User: The target is a RelE/ParE family toxin from a Verrucomicrobiota bacterium, the toxin half of a type II toxin-antitoxin system, and the sequence here may be only one domain of it. The binder is a nanobody of 125 residues, numbered straight along the chain rather than by an antibody scheme.
Target sequence: MRKPLVVNPEALERLASLSQASRQLCLDAIFGLVEAFGRPHVHSGLSIRKLRPSVFECRAGLDLRILFRDRPESLQVAFIGTHDEVQHELKRGKYG
Starting binder sequence: QVQLVESGGGVVQTGDSLMLSCTVSGHSFSRRNVGWFRQTPRKQREFVAAIRSKGGTEIYGNSVKGRFTVSRDNAKNMVYLRMNSLKPEDTAVYFCAVAPEGDIVVFFPEGFAYWGQGTQVTVSS

Structure prediction before any mutation:
Amino acid sequence: MRKPLVVNPEALERLASLSQASRQLCLDAIFGLVEAFGRPHVHSGLSIRKLRPSVFECRAGLDLRILFRDRPESLQVAFIGTHDEVQHELKRGKYG
Amino acid sequence: QVQLVESGGGVVQTGDSLMLSCTVSGHSFSRRNVGWFRQTPRKQREFVAAIRSKGGTEIYGNSVKGRFTVSRDNAKNMVYLRMNSLKPEDTAVYFCAVAPEGDIVVFFPEGFAYWGQGTQVTVSS
Repeated sequence: MRKPLVVNPEALERLASLSQASRQLCLDAIFGLVEAFGRPHVHSGLSIRKLRPSVFECRAGLDLRILFRDRPESLQVAFIGTHDEVQHELKRGKYG
Repeated sequence: QVQLVESGGGVVQTGDSLMLSCTVSGHSFSRRNVGWFRQTPRKQREFVAAIRSKGGTEIYGNSVKGRFTVSRDNAKNMVYLRMNSLKPEDTAVYFCAVAPEGDIVVFFPEGFAYWGQGTQVTVSS
């Protein structure tokens, strides 16, 4: 069963600030992730990387990363940023 | 060419439930993503929830997760927003909207092609 997607305010803000092209790359990645993640018979070519027990990242184009959490009842898009921005976000301790 | 009509708004008390409905004209409804937005005076439209045509994936803003449920009935050309545990901060005009045909952006007002006129929800403390 596919989990609902929950989008954090910070990620929504970032999506609104991106160029149309970068935004589309992020949306393609998010929707591809939703289709593949948690479905054992579906495999996607997404570059999903586990960072913490329930925290993952995937790529959106060359520059952007999508930080997401696998929650019991939802898949949560927590943050969208460059490589350096994600590293800074991870240091803030919100993700364990 | 596509018309949307929201209904089900009203005045309720904190903690109450309410269900909004949106009727969408046309034969293309089943191929369109559908979203719910809300607006208070002085603010831009805030994303509330959406449901994809492909796979029926439900998408929520963080402020409504666990309280609101979006669903669709393609046979009736309807989309619904069930709102539970309502709070005064949920007070707004609620709009439904449909995207262009296909799997097109569901988070932003500019990604939607047609809009309803809105229905008022007021939650008293």
What does the site look like, and how does the starting binder sit on it?

Reply: The site combines a strand edge, target Leu5 to Val7, with a greasy helical surface that includes target Leu12, Leu15, Leu27 and Phe31. Charged residues lie around it, among them target Arg2, Arg23, Asp28 and Glu35. In the starting model, binder Tyr60 and Asn62 pair with the strand through backbone hydrogen bonds, as does Glu58. Binder Arg52 and Ile59, from CDR2, rest against target Phe31, while CDR3 places binder Phe107 and Phe108 on the helices. Nobody has measured binding here: the structures and the effects of every change are computed by a prediction model.

User: Take the starting binder as the baseline. The first candidate has valine in place of Ile104, in CDR3. What happens?

Reply: The candidate ranks lower, so the baseline stays as it is. Ile104 has no lasting contact with the target in the baseline, and with valine the model no longer settles on a reliable placement of the binder. Valine is only slightly smaller and just as greasy, so the contacts do not explain the drop.

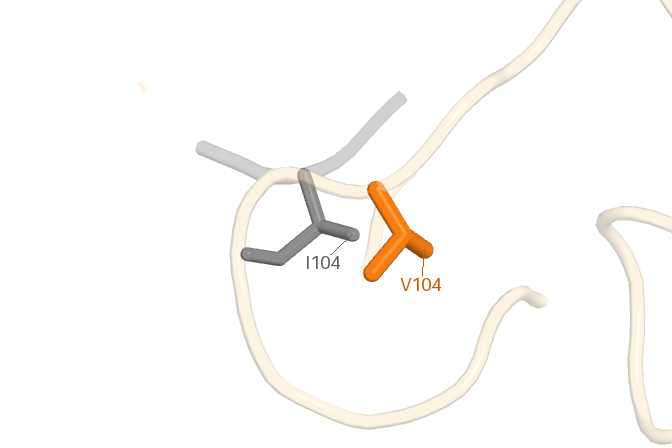
Valine in place of Ile104, with the old side chain in gray and the new one in orange; no target residue, which would be blue, is close enough to be drawn. Throughout, dashed lines are the polar contacts of just the one model drawn; only those that persist from model to model count as bonds in the text.

User: Next to consider is Phe107, also in CDR3. What does serine in its place do?

Reply: This replacement is predicted to be badly damaging, and the baseline is kept. Phe107 sits in the greasy part of the site, touching target Val7, Leu12, Leu15 and Leu27. With serine, no dependable binding arrangement is predicted. A likely reason is that a small, polar side chain cannot fill the space of an aromatic ring among those hydrophobic residues.

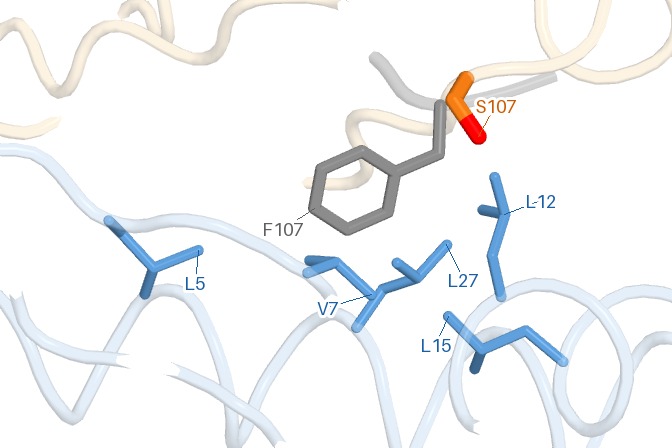
Serine in place of Phe107, near target Leu5, Val7, Leu12, Leu15 and Leu27.

User: What about CDR2? Suppose asparagine stands in place of Lys54.

Reply: It underperforms the baseline in silico and is not carried forward. Lys54 makes no lasting contact with the target, yet the model loses its firm placement of the binder once asparagine is there. The replacement removes a positive charge and shortens the side chain, but nothing in the contacts shows why that matters.

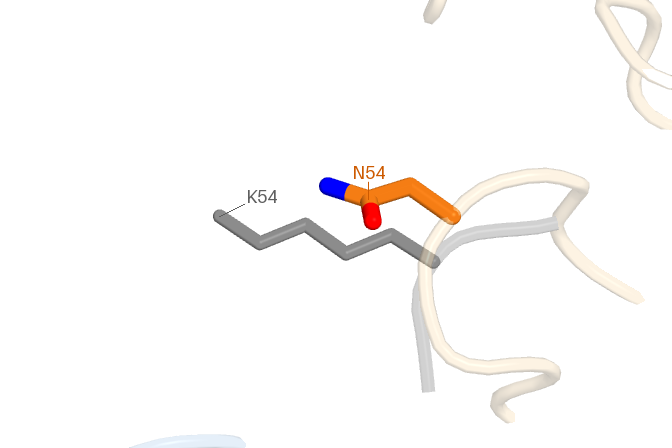
Asparagine in place of Lys54, with no target residue close enough to be drawn.

User: One position along in CDR2 is Gly55. How does arginine fare there?

Reply: Arginine is predicted to impair binding, so Gly55 remains. In the baseline, the backbone of Gly55 forms a hydrogen bond with target Arg2. The candidate has no trustworthy predicted pose, so the fate of that bond cannot be read. One possible reason is repulsion, since the replacement brings a second positive charge close to target Arg2.

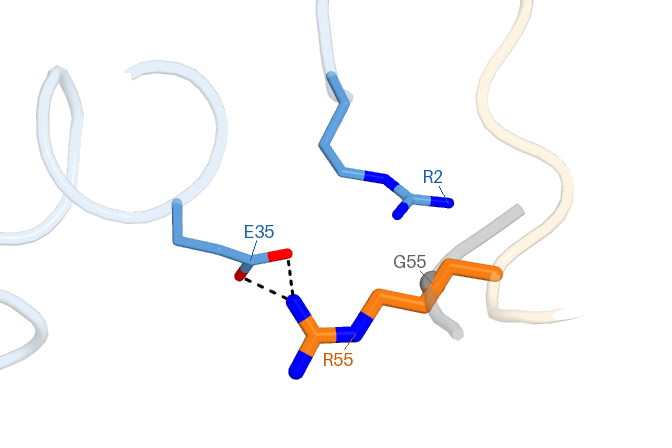
Arginine in place of Gly55, near target Arg2 and Glu35.

User: Back in CDR3, Val105 leans on target Leu27. What if glycine takes its place?

Reply: The modelled interface improves, and glycine at 105 becomes part of the baseline. That is surprising from the contacts at this position, because glycine has no side chain and only grazes target Leu27. Elsewhere, binder Asn62 gains contact with target Pro9. That gain may help, but it is thin evidence, and the contacts do not fully account for the better ranking.

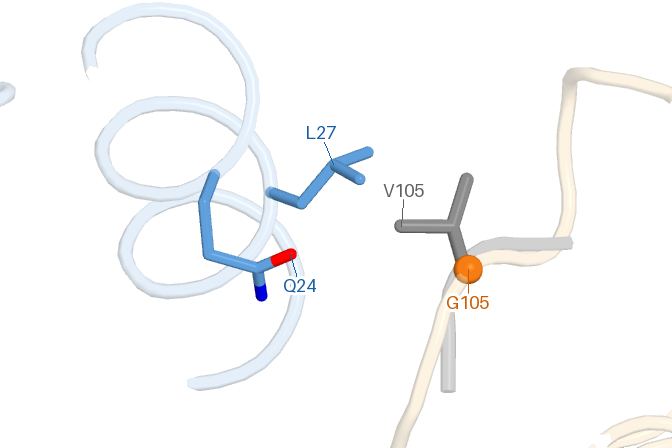
Glycine in place of Val105, near target Gln24 and Leu27.

User: With Gly105 in the baseline, consider Arg52 in CDR2. What does phenylalanine do there?

Reply: The candidate ranks far lower, and Arg52 stays. In the current baseline, Arg52 lies against target Phe31 and forms a salt bridge with target Glu35. Phenylalanine keeps the contact with Phe31 but cannot make the salt bridge. Binder Ile59 and Val106 also lose their hold on Phe31, perhaps because the bulky new ring crowds them out.

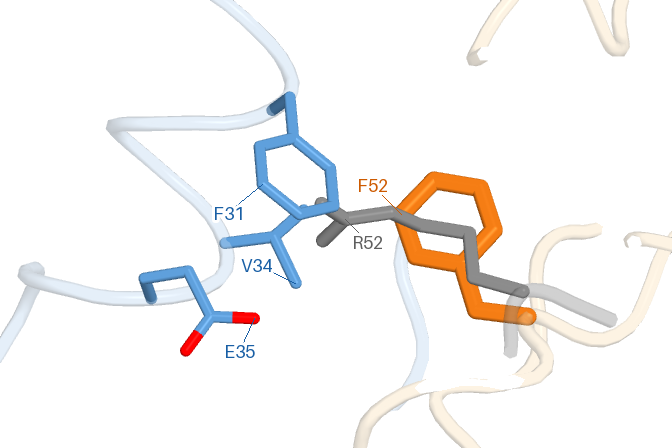
Phenylalanine in place of Arg52, near target Phe31, Val34 and Glu35.

User: Phe108 is the other large aromatic residue in CDR3. Does the design survive serine in its place?

Reply: The replacement is predicted to be tolerated, ranking about level with the baseline, which is unchanged. Phe108 covers target Leu15, Ala16 and Arg23, whereas serine only just reaches Arg23. The model also drops the contact between binder Asn62 and target Pro9, and the salt bridge from binder Glu110 to target Arg23. Binder Phe47 now meets target Leu12, which may offset part of the loss.

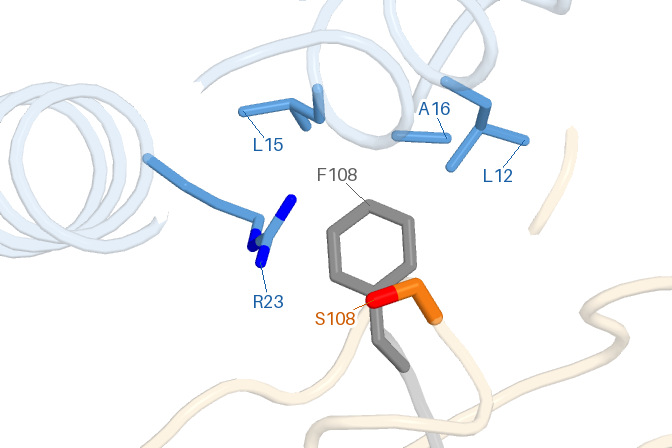
Serine in place of Phe108, near target Leu12, Leu15, Ala16 and Arg23.

User: Ile59 in CDR2 touches target Leu5 and Phe31. What if it becomes glutamine?

Reply: The candidate neither gains nor loses appreciably in the ranking, so the baseline stands. Glutamine makes no lasting contact with the target, and the binder is predicted to sit differently. A similar ranking in a different pose does not show that glutamine suits the original site, and the contacts do not explain why the two come out level.

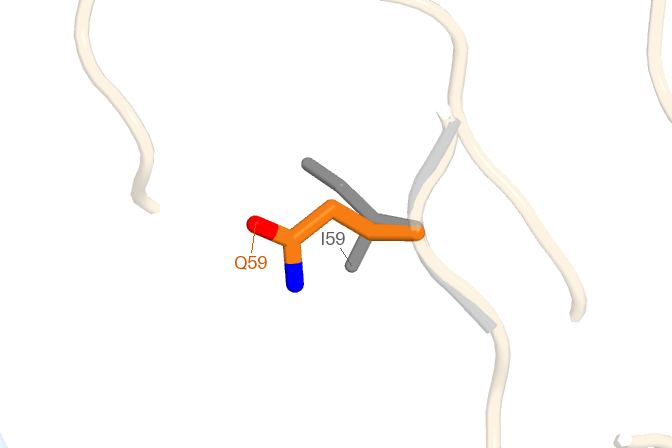
Glutamine in place of Ile59, with the old binder laid onto the new pose and no target residue close enough to be drawn.

User: Now a replacement that keeps the charge: glutamate in place of Asp103, in CDR3. How does it compare?

Reply: It outperforms the baseline in silico, and Glu103 is carried forward alongside Gly105. Asp103 only brushes target Phe31, and Glu103 has no lasting contact at all. Around it, binder Phe107 gains contact with target Phe31 while Val106 loses its own. Binder Lys65 also comes near target Arg71, a pairing of like charges that should not help. The direct contacts therefore leave the gain unexplained.

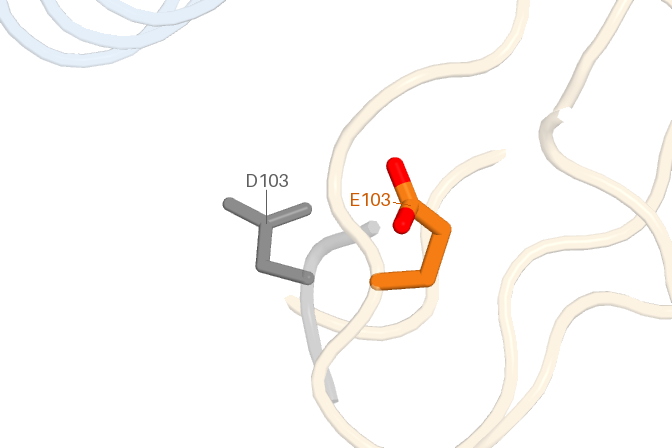
Glutamate in place of Asp103, with the old binder laid onto the new pose and no target residue close enough to be drawn.

User: Position 105 is glycine in this baseline. What does glutamate do there?

Reply: Glutamate is predicted to be advantageous and joins the baseline, which now carries Glu103 and Glu105. Where glycine only grazes target Leu27, glutamate rests against it, and neighbouring Ile104 gains contact with target Gln24. A negative charge may also suit this spot because target Arg23 is nearby, although no salt bridge between the two is seen in this model.

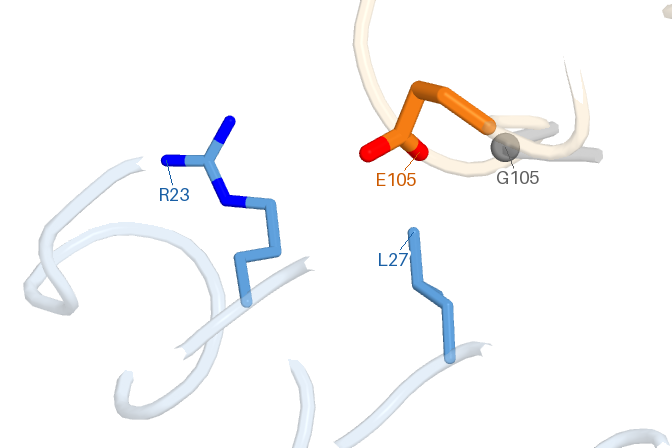
Glutamate in place of Gly105, near target Arg23 and Leu27.

User: In this new setting, Ile104 touches target Gln24, Leu27 and Asp28. How does valine perform in its place now?

Reply: This time valine holds level with the baseline, which does not change. It keeps the contact with target Leu27 but gives up Gln24 and Asp28, as might be expected of a smaller side chain. Binder Glu105 meanwhile forms a salt bridge with target Arg23, which may compensate.

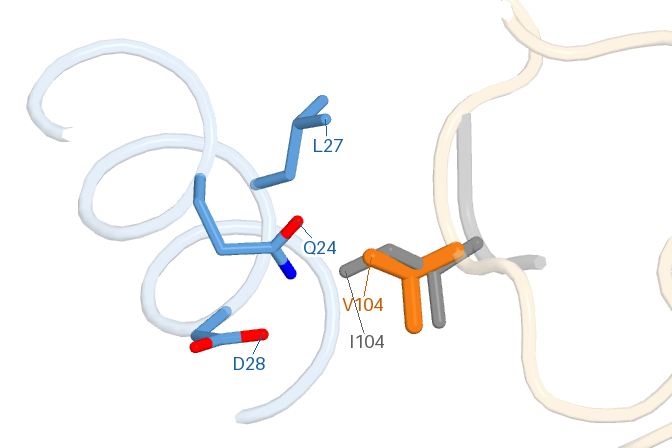
Valine in place of Ile104 in the updated baseline, near target Gln24, Leu27 and Asp28.

User: What about methionine in place of Arg52, which still lies against target Phe31?

Reply: The replacement is predicted to be tolerated, with no real change in rank, and Arg52 is retained. Methionine also rests on target Phe31, which its flexible, greasy side chain suits. Binder Ile104 shifts its contacts, reaching Phe31 but leaving target Gln24 and Asp28. Arginine's charge therefore does not look essential in this baseline, where no salt bridge from Arg52 is seen.

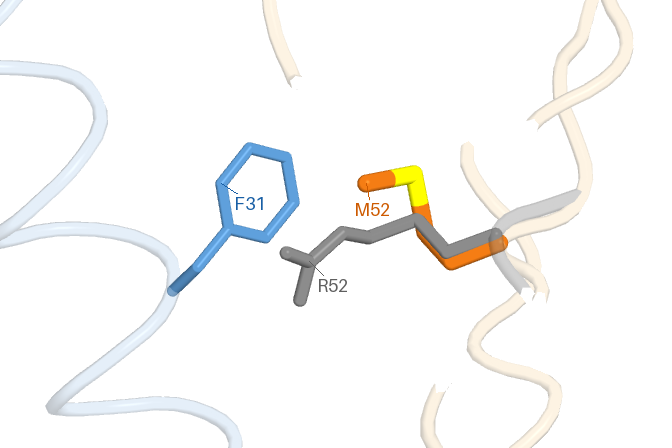
Methionine in place of Arg52, near target Phe31.

User: Glu58, in CDR2, is bonded to target Leu5. Does threonine disturb that?

Reply: It does not, and the modelled interface is about as good as before, so the baseline stays put. The hydrogen bond runs from backbone to backbone, and it is still there with threonine. That probably explains why the side chain can change so freely. Binder Glu105 also picks up a salt bridge with target Arg23, without any clear rise in rank.

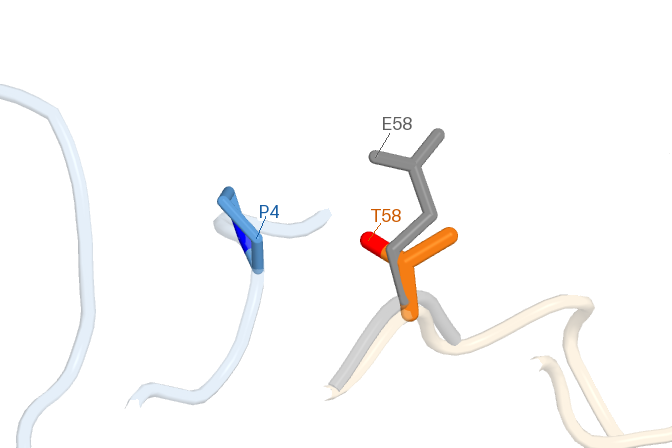
Threonine in place of Glu58, near target Pro4.

User: Return to Phe107, this time with leucine, which is smaller but still greasy. What is predicted?

Reply: Leucine performs on a par with phenylalanine, and the baseline keeps Phe107. The new side chain still meets target Val7, Leu12 and Leu27, losing only Leu15. Its hydrophobic character is probably what lets it stand in for the ring. Nearby, binder Thr57 gains target Leu5 and Glu105 gains a salt bridge with Arg23, while binder Phe47 loses Val7. Binder Lys65 no longer sits close to target Arg71.

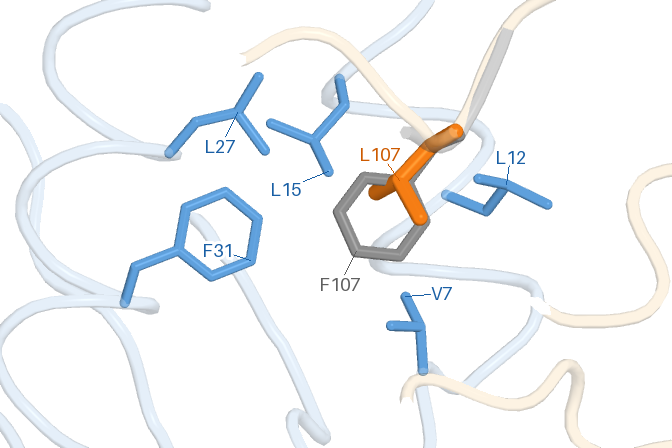
Leucine in place of Phe107, near target Val7, Leu12, Leu15, Leu27 and Phe31.

User: Thr57 in CDR2 rests against target Val34. Is isoleucine any different there?

Reply: Hardly: the candidate ranks alongside the baseline and is not adopted. Isoleucine keeps the contact with target Val34, and its extra greasy surface brings no new target contact of its own. The salt bridge between binder Glu105 and target Arg23 appears here too, again without a clear benefit.

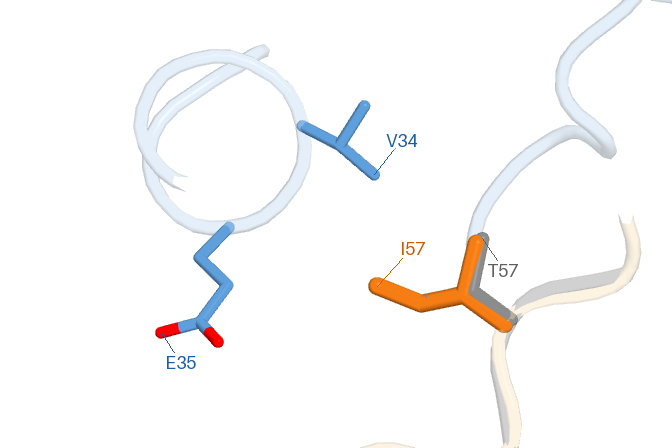
Isoleucine in place of Thr57, near target Val34 and Glu35.

User: And arginine in place of Phe107, a long side chain but a charged one?

Reply: Arginine is predicted to impair binding severely, and Phe107 stays in the baseline. The contacts with target Val7, Leu12, Leu15 and Leu27 give way to a model with no reliable placement. Arginine has the length, but burying its charge among hydrophobic residues is probably costly.

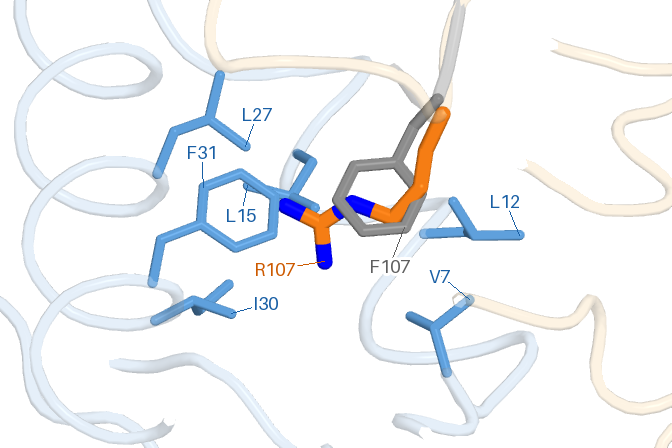
Arginine in place of Phe107, laid onto the earlier design's pose, near target Val7, Leu12, Leu15, Leu27, Ile30 and Phe31.

User: Ile104 lies close to target Asp28. Does lysine make use of that?

Reply: It does, but the candidate only matches the baseline, which is left as it is. Lysine forms a salt bridge with target Asp28 and gives up contact with Gln24 and Leu27. Binder Glu105 also pairs with target Arg23. The new charge pairing may simply balance the lost greasy contact.

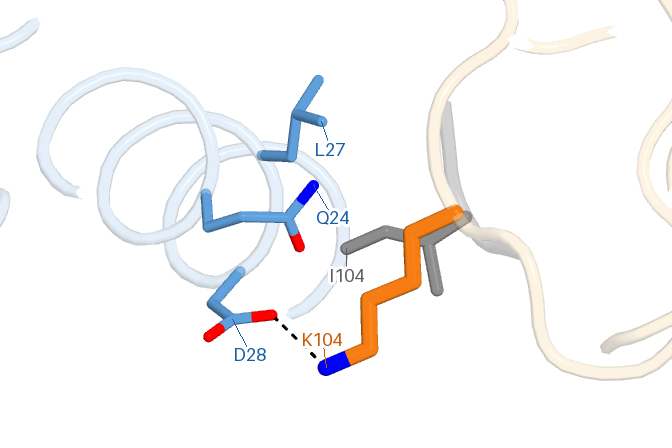
Lysine in place of Ile104, near target Gln24, Leu27 and Asp28.

User: Which design stands as the overall best, then, and how does it differ from the start?

Reply: It is the baseline carrying glutamate in place of Asp103 and glutamate in place of Val105, and it ranks far higher than the starting binder. Its interface is predicted with confidence.
Best design sequence: QVQLVESGGGVVQTGDSLMLSCTVSGHSFSRRNVGWFRQTPRKQREFVAAIRSKGGTEIYGNSVKGRFTVSRDNAKNMVYLRMNSLKPEDTAVYFCAVAPEGEIEVFFPEGFAYWGQGTQVTVSS

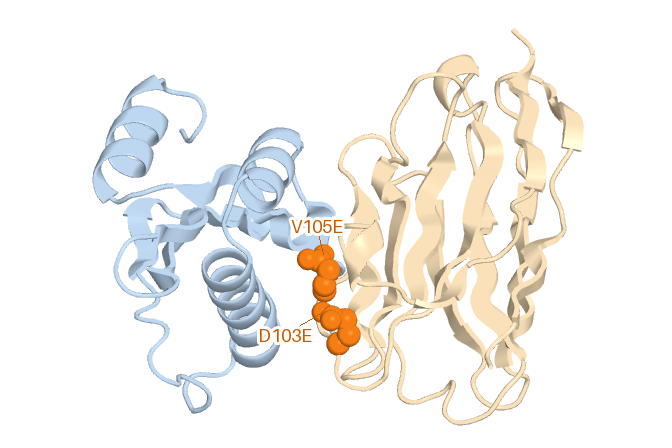
The whole final complex, with the target in pale blue, the binder in pale orange, and the side chains that differ from the start as orange spheres.

User: What does this target want from a binder?

Reply: Above all, the predictions favor a large hydrophobic side chain at binder position 107, set among target Val7, Leu12 and Leu27. Phenylalanine and leucine rank alike there, while serine and arginine both fall far behind, so small polar or charged residues are best avoided.

At 105, glutamate ranks above glycine, and glycine above valine, though the two comparisons come from different baselines. Target Arg23 makes a negative charge plausible there, but its salt bridge comes and goes without a clear change in rank. At 103, glutamate is favored over aspartate for reasons the contacts do not show.

Against target Phe31, position 52 accepts arginine or flexible methionine, but phenylalanine is strongly disfavored. The strand edge is held through the backbone of binder residues 58, 60 and 62. At 58 the side chain can vary, while 60 and 62 are untested. Glycine is the safer choice at 55, where arginine ranks lower, and lysine is favored over asparagine at 54, without a clear reason.

Other positions are more forgiving. Isoleucine does as well as threonine at 57, and serine is tolerated at 108 despite losing contacts. In the later baseline, 104 accepts isoleucine, valine or lysine, but valine ranks lower there in the starting binder, so tolerance depends on the surrounding sequence. Glutamine at 59 holds its rank only in a different pose, so isoleucine remains the better-supported choice for this site. All of this is guidance from a model, and whether any of these designs binds is still unknown.